# Mutating a nanobody against precorrin-2 dehydrogenase

The target was precorrin-2 dehydrogenase from Halalkalibacter oceani.

Target sequence: MNELPVMINLAGKSVTVVGAGKVAARHLPKLLAAGVSSVVMISPRLNPELTGYLEQSEVTWMERTVTAEESFSSDLLLLTSDDHSLHQALYRNRRPSQWVYVATDPALSDFTFPLTVKKGKLLITVSTSGISPTYARRIKQRLVATLPEDSEQDLAFLEDVRQRVLSSQLPAAMRKQLLQQAAAEEFLRQPERERSFTLLLEEAIRNN

Starting nanobody, with residues numbered sequentially along the chain: EVQLVESGGGLVQAGGSLRLSCVASGITISNDLMAWYRQPPGNERDWVATINDGRTYYADSVKGRFTVSRDNAKNTLYLQMNSLEPEDTATYYCWDDDNDIWGQGTLVTVSS

Modelled complex:
């Protein structure tokens, strides 16, 4: 199985979800968190868990069945029902540019949803290509245990550093050096790291 | 290993409030997709509320009365339950999507 790990921003994108059961309920909050512009769920019945999402302006429920002859114009198509033969038919009808998730057949899917750790703006994902979800969860646990407790604060500091360095008139080599120095573990642990970095930046500007 | 342990349940009179806690160990739960469910006596488990990446969603039956929140420093998920009614009587469970694990549950009994 060939997979390219990517981070996808769904702003301006549309999603059709076939089915409105438990699988749809697990994916819908993730689509909303990714900034999806439109999600249309098509199913004759709506799992009660999904009713809490209908107040979201991005979410629409179409109360009907989907037939095997249909095709959809959305950017993403999530086939989340329990009907294998329907899913195979709808997959065959897909538009060439459409990305399809097939819950009943992950090997057929154009993309999958890996295990994810998010700590502020730090994102770590773990995938075993479906070989062992149990192994993937164990590795995720070990990785989480090694993360710095202050990762969110560290990344906020580094975001500020990056903004200041990239807006400076310093030579590229000097900008790279400053970014590397600020991200060093010993630098991040300094109690007055913001002041220390300001002094480094001012000195670099004076000596350029 | 990952564990979720609920607490804060008990007996409360109608109109009262309780705050449930779900303490995670073995992982940091910040920004995880997590949810509260409840199982009324003799009934199936029902969804109550979901939190994902700072966004919250509620079942119609609890909207406006219950609030889900997360305290990253304490690695704890909360459910604040206000204006409790006898039909809120249930065992309450927390659930984590990525690990697909449940807590043991905490019993809430609302008397009239």
């Amino acid at each position: 199985m060939n997979e390219l790990p990517v981070m996808i921003n769904l702003a301006g994108k549309s999603v059709t979800v076939v089915g409105a059961g438990k699988v749809a309920a697990r994916h819908l909050p993730k689509l909303l968190a990714a900034g999806v512009s439109s999600v249309v769920m098509i199913s004759p019945r709506l799992n009660p868990e999904l009713t809490g999402y209908l107040e979201q302006s991005e979410v629409t429920w179409m109360e009907r069945t989907v037939t095997a002859e249909e095709s959809f114009s959305s950017d993403l198509l999530l086939l989340t029902s329990d009907d294998h033969s329907l899913h195979q038919a709808l997959y065959r009808n897909r538009r060439p540019s459409q990305w399809v998730y097939v819950a009943t057949d992950p090997a057929l899917s154009d993309f999958t949803f890996p295990l994810t750790v998010k700590k502020g703006k730090l994102l770590i994902t773990v995938s075993t290509s479906g070989i062992s979800p149990t192994y993937a969860r164990r590795i995720k646990q070990r990785l989480v245990a090694t993360l710095p407790e202050d990762s969110e604060q560290d990344l906020a500091f580094l975001e500020d550093v990056r903004q200041r360095v990239l807006s400076s008139q310093l030579p590229a080599a000097m900008r790279k050096q400053l970014l590397q120095q600020a991200a060093a573990e010993e630098f991040l642990r300094q109690p007055e790291r913001e002041r220390s970095f300001t002094l480094l930046l001012e000195e670099a500007i004076r000596n350029n | 290993e990952v564990q979720l342990v609920e607490s804060g349940g008990g007996l409360v009179q109608a109109g009262g409030s309780l705050r449930l806690s779900c303490v995670a160990s073995g992982i940091t739960i910040s920004n995880d997709l997590m949810a509260w469910y409840r199982q009324p006596p003799g009934n199936e488990r029902d969804w109550v509320a979901t939190i994902n990446d700072g966004r919250t969603y509620y079942a119609d039956s609890v909207k406006g009365r219950f609030t889900v929140s997360r305290d990253n420093a304490k690695n704890t998920l909360y459910l604040q339950m206000n204006s409790l009614e006898p039909e809120d009587t249930a065992t309450y469970y927390c659930w984590d999507d990525d690990n697909d694990i449940w807590g043991q549950g905490t019993l809430v009994t609302v008397s009239s």

Every structure and binding outcome below is a prediction from a modeled interface, and none was measured.

1. W95Q with D97A, in CDR3, was predicted to be strongly unfavorable compared with the starting design, the first reference. Binder W95 had packed against target R26, while binder D97 had formed salt bridges with target R26 and K30 and a backbone hydrogen bond to R26. Neither replacement kept a steady contact, and binder N31 and D98 also lost interactions. This basic patch probably needs the aromatic ring, the negative charge or both.

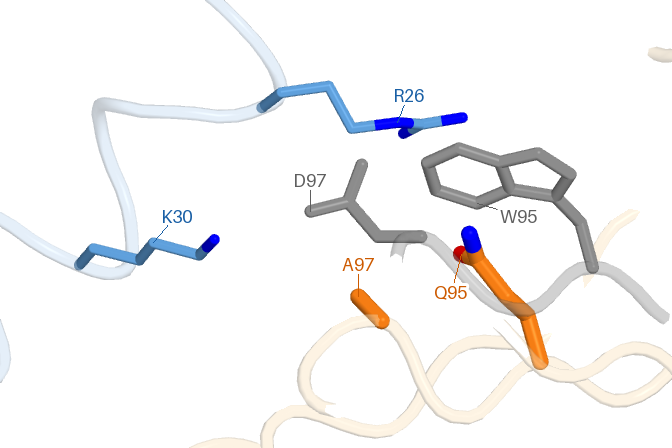
W95Q and D97A near target R26 and K30, with old side chains in gray, new ones in orange and target residues in blue. Only one of the repeated predictions is pictured each time, with dashes for its possible hydrogen bonds; only those that persist from model to model count as bonds in the text.

2. When S30T in CDR1 and T50E in CDR2 were assessed together, the mutant fell far below the reference in predicted binding. Binder S30 had only grazed target K118, and binder T50 had grazed target Y53. The mutant could not be placed reliably on the target. A glutamate near target E49 may have been repelled, but neither mutation was tested alone.

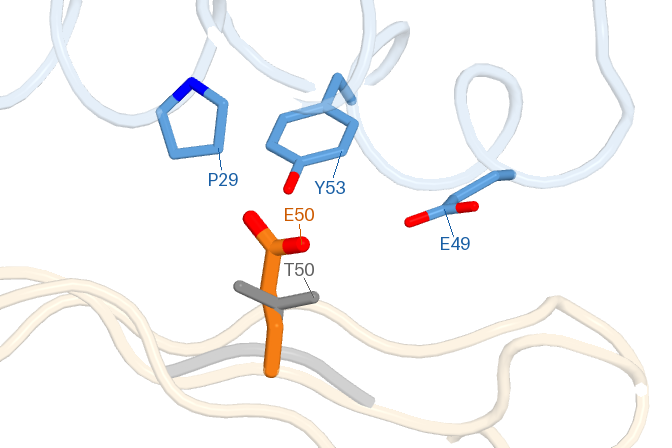
T50E, overlaid on the reference pose, with target P29, E49 and Y53.

3. The model suggested that R55Y, in CDR2 of the binder, lowered affinity. The arginine had only brushed target L32, whereas the tyrosine packed against target A33. These contacts did not explain the decline, and the starting design remained the reference.

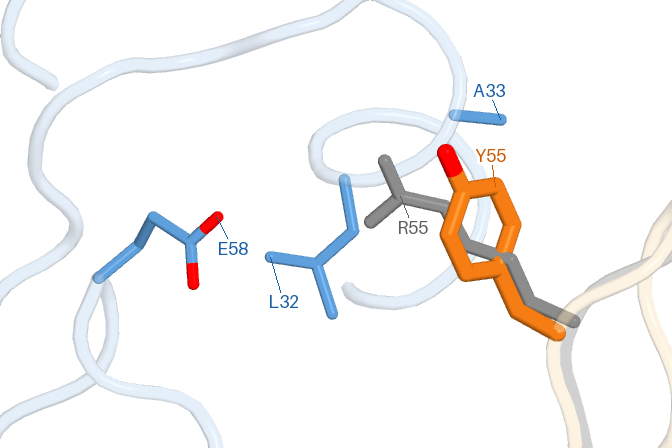
R55Y with target L32, A33 and E58.

4. I29F in CDR1 with N52D in CDR2 was computed to be highly unfavorable. Binder I29 had made no steady target contact, but binder N52 had packed on target P29 and hydrogen-bonded to its backbone. No dependable pose emerged for the mutant. Aspartate lacks the amide that can donate a hydrogen bond to a proline's carbonyl, although the bulkier phenylalanine could also have disturbed its own loop.

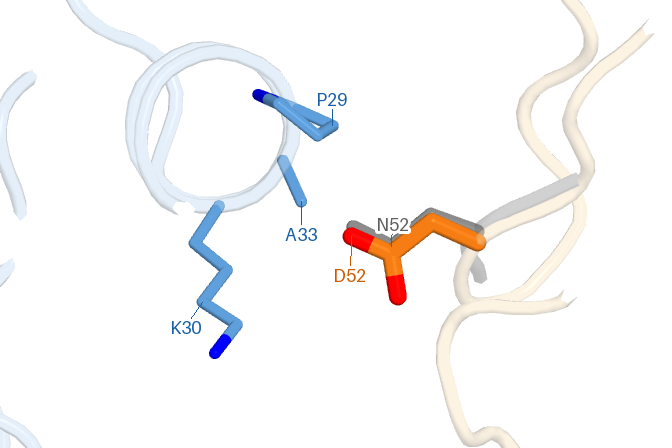
N52D with target P29, K30 and A33.

5. With N31D in CDR1 and Y57N in CDR2, the binder was predicted to underperform the reference by a wide margin. Binder N31 had packed on target K118 and hydrogen-bonded to its backbone, and binder Y57 had lain against target L32, Y53 and Q56. The mutant's placement was uncertain. Losing the amide, the broad ring or both could have been responsible.

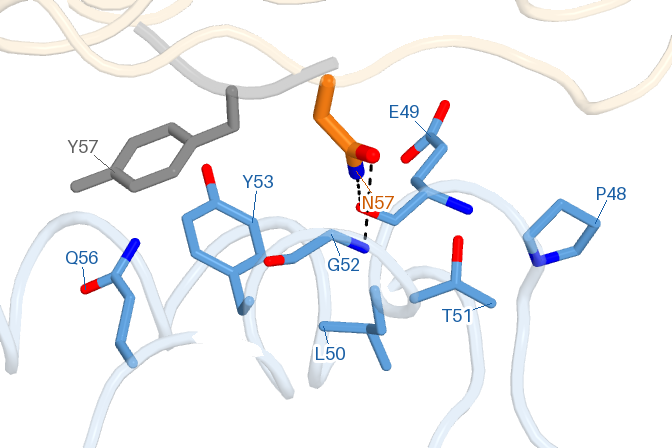
Y57N with target residues P48 to Y53 and Q56.

6. According to the model, S30L in CDR1 with D53E in CDR2 raised affinity, and this mutant became the reference. Where binder S30 had scarcely reached target K118, the leucine packed against target K119, whose long hydrocarbon stem can suit a nonpolar partner. Binder E53 kept the packing and salt bridge that aspartate had made with target K118. The leucine supplied the new contact, but this pair alone could not assign the credit.

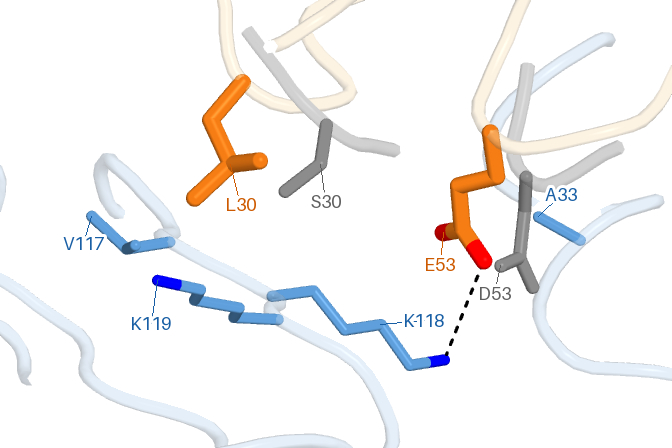
S30L and D53E with target A33, V117, K118 and K119.

7. N52Y, in CDR2, was predicted to be favorable. The binder's asparagine had packed on target P29 and hydrogen-bonded to its backbone. Tyrosine gave up that bond but spread across target P29, K30 and A33, and covering this largely nonpolar stretch of helix apparently more than repaid the loss. The reference now carried S30L, N52Y and D53E.

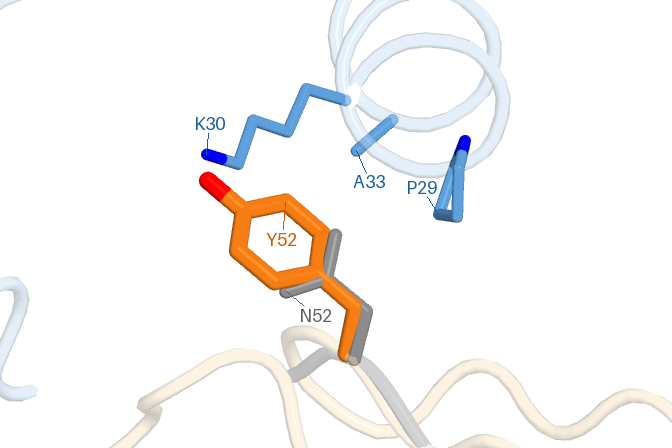
N52Y with target P29, K30 and A33.

8. Assessed together, L30S and Y57H left the binder behind the reference in modeled binding. In the reference, binder L30 packed on target K119 and V144, but serine made no steady contact. Binder H57 kept target Y53 and Q56 and touched G52, but lost L32. Nearby packing shifted too, with binder L33 leaving target K30. Both mutations removed nonpolar surface, so either could have contributed.

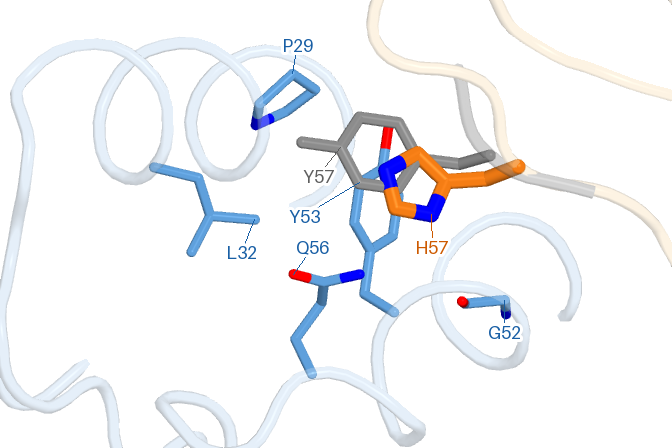
Y57H with target P29, L32, G52, Y53 and Q56.

9. The model suggested that the reversion E53D left affinity about where it had been, and the reference kept its glutamate. Both acids formed a salt bridge with target K118, and the aspartate also packed against it. Side-chain length seemed to matter little here, which pointed to S30L as the likelier source of the gain in mutant 6.

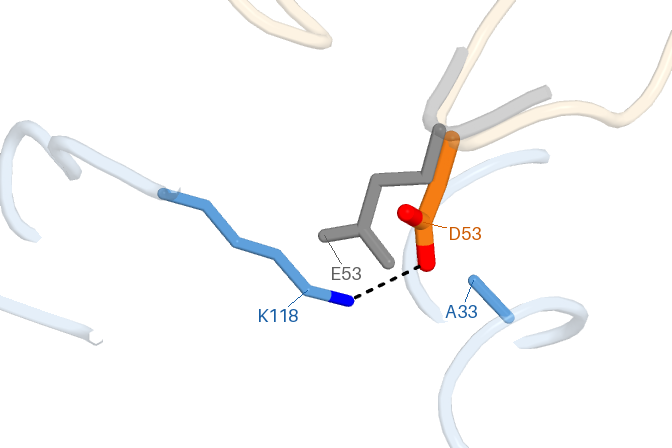
E53D with target A33 and K118.

10. Y52R with E53V, both in CDR2, was strongly unfavorable in the prediction. The binder lost the ring that had covered target P29, K30 and A33 and the acid that had paired with target K118, and the model found no trustworthy pose. An arginine near target K30 might be repelled, and valine cannot form a salt bridge, but these effects were not separated.

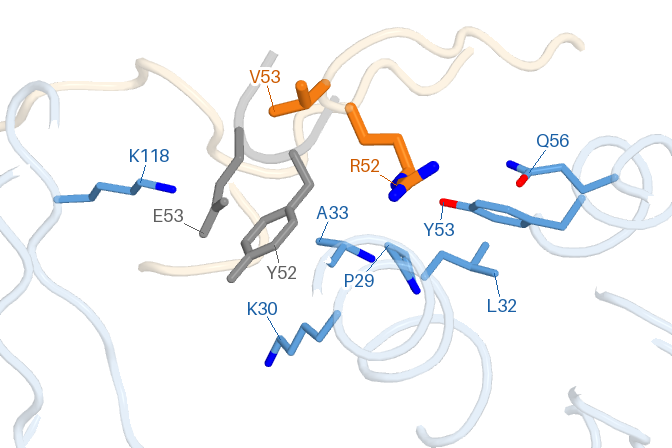
Y52R and E53V with target P29, K30, L32, A33, Y53, Q56 and K118.

11. With Y57M alone, the binder was computed to perform far below the reference. Its tyrosine had packed on target L32, Y53 and Q56, whereas methionine reached only target G52 and Y53. In the framework, binder W47 lost its packing on target G52, and binder K63 lost its packing on target E55. Hydrophobicity alone was apparently insufficient, as a flexible chain did not replace the broad, rigid ring.

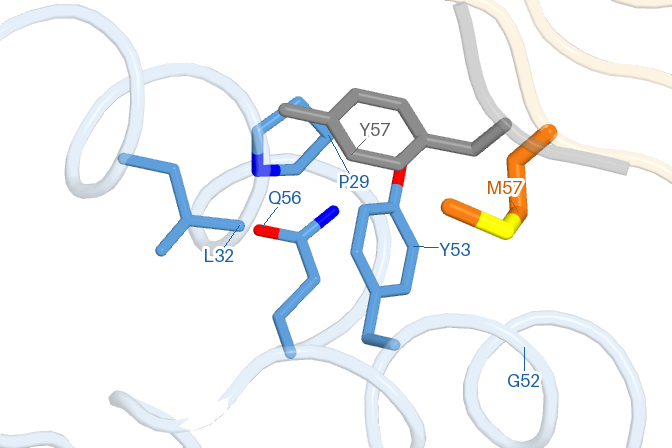
Y57M with target P29, L32, G52, Y53 and Q56.

12. Modeling indicated that D32G, in CDR1, left affinity essentially unchanged, and it was not carried forward. Binder D32 had formed a salt bridge with target K140, and glycine made no steady contact. The bridge may have been dispensable because binder D98 also paired with that lysine.

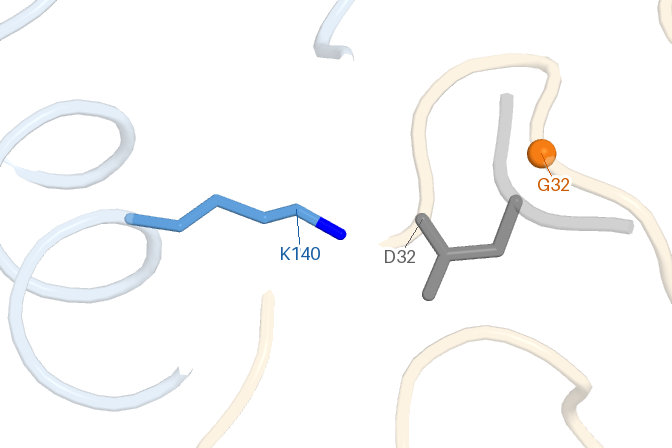
D32G with target K140.

13. T28P in CDR1 with Y52Q in CDR2 was predicted to be very unfavorable. Binder P28 kept the threonine's packing on target V144 but lost its backbone hydrogen bond to target Q141, consistent with proline having no backbone NH. Binder Q52 touched target P29 but no longer K30 or A33. Binder L33 and D98 also lost packing, on target R26 and L115 respectively. Either mutation could have driven the decline.

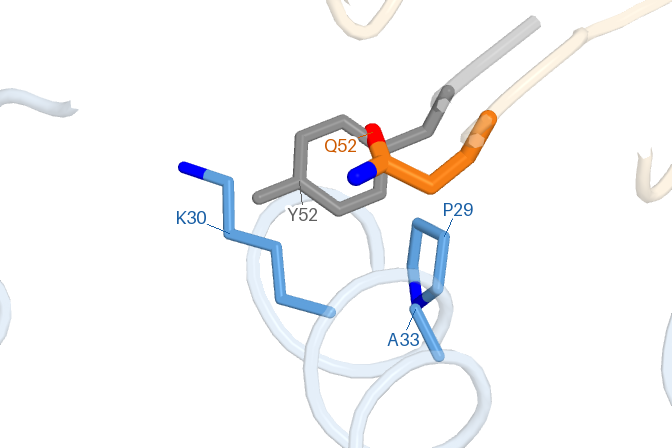
Y52Q with target P29, K30 and A33.

14. When N31L was assessed, the binder underperformed the reference in predicted affinity. Its asparagine had hydrogen-bonded to the backbone of target K118, while leucine merely packed against that residue. The exposed backbone of this target strand probably calls for a polar partner, even though leucine had suited the neighboring binder position 30.

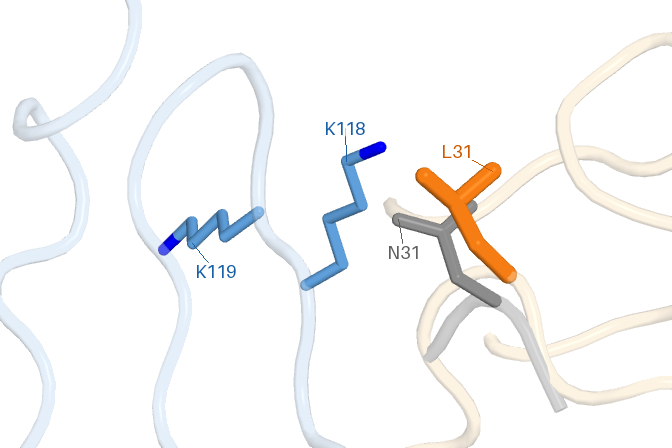
N31L with target K118 and K119.

15. The model suggested that E53D with Y57H reduced affinity. Binder D53 preserved the salt bridge to target K118. Binder H57 contacted target Y53 and Q56 but again missed L32, and binder L33 again left target K30. Because E53D alone had been neutral, the histidine was the probable cause, its smaller and more polar ring covering less of this surface than tyrosine.

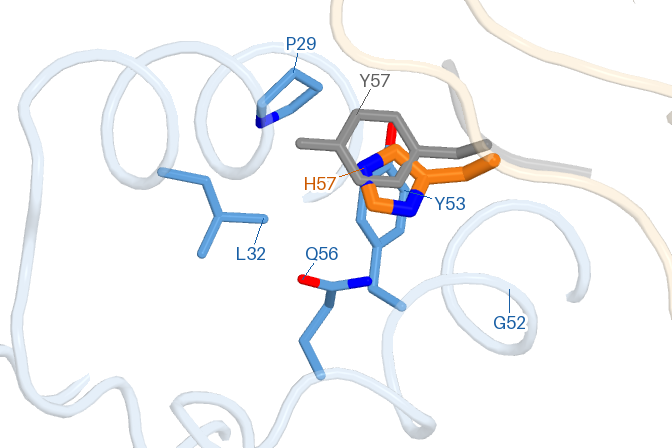
Y57H with target P29, L32, G52, Y53 and Q56.

16. I27H, in CDR1, had no appreciable predicted effect, and the reference kept its isoleucine. Both side chains packed on target Q141, and binder N31 gained packing on target K118 without evident benefit. The contact with the polar glutamine did not appear to require an aliphatic partner.

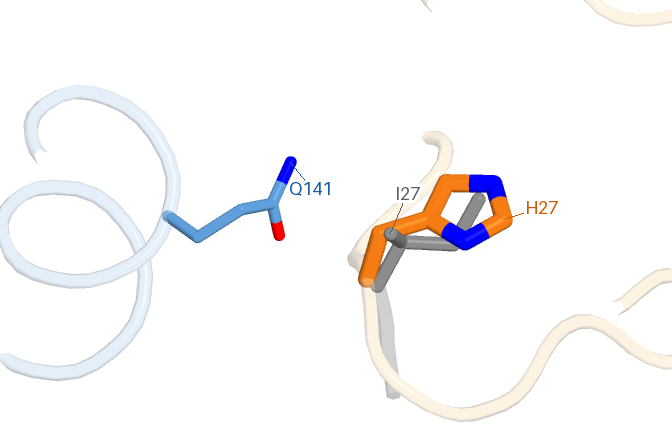
I27H with target Q141.

17. Assessed with L33E in CDR1 and D97F in CDR3, the binder fell well short of the reference in modeled binding. Binder L33 had packed on target R26, P29 and K30, while glutamate kept R26, lost P29 and formed a salt bridge with K30. Binder F97 still packed on target R26 but lost the aspartate's salt bridges to R26 and K30. Binder Y37 and D98 also lost packing, although N31 gained some. The relocated acid apparently could not offset the combined losses.

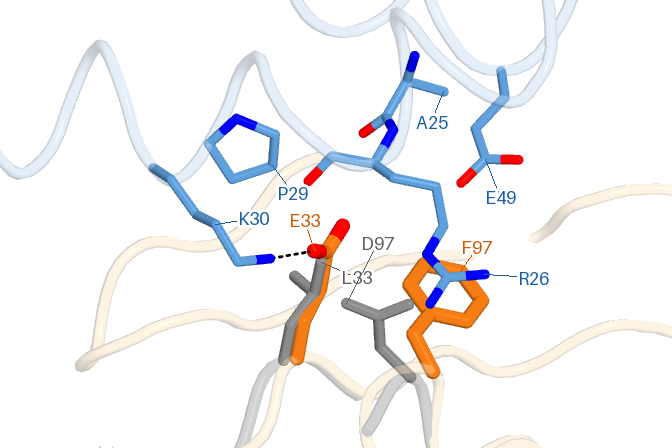
L33E and D97F with target A25, R26, P29, K30 and E49.

The best design overall was mutant 7, carrying S30L, N52Y and D53E. Its interface was modeled with confidence, and its predicted binding was far better than that of the starting nanobody.

Final sequence: EVQLVESGGGLVQAGGSLRLSCVASGITILNDLMAWYRQPPGNERDWVATIYEGRTYYADSVKGRFTVSRDNAKNTLYLQMNSLEPEDTATYYCWDDDNDIWGQGTLVTVSS

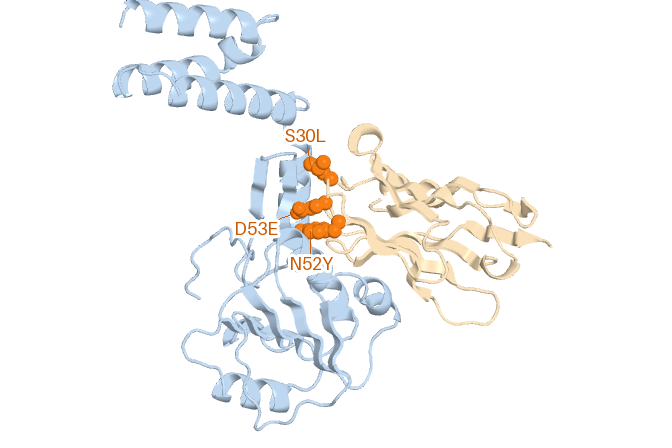
The final complex, with the target in pale blue, the binder in pale orange and side chains that differ from the start as orange spheres.

Against this target, the predictions favor broad aromatic side chains over the helices: tyrosine at binder position 52 for target P29, K30 and A33, and tyrosine at binder position 57 for target L32, Y53 and Q56. Along the target strand, they favor an asparagine at binder position 31 to bond with the K118 backbone, either acid at binder position 53 for the K118 side chain, and probably a leucine at binder position 30 for K119 and nearby V144.

The predictions also favor keeping binder L33, W95 and D97 around target R26 and K30, and the backbone NH of binder T28 for target Q141, although these were changed only in pairs. Binder Y37, W47, K63 and D98 contributed contacts but were never mutated, while binder positions 27 and 32 each tolerated a substitution. The changes to avoid are smaller or flexible side chains at binder position 57, leucine at 31, tyrosine at 55 and, less certainly, removal of the acid at 97 or a charge at 50 or 52.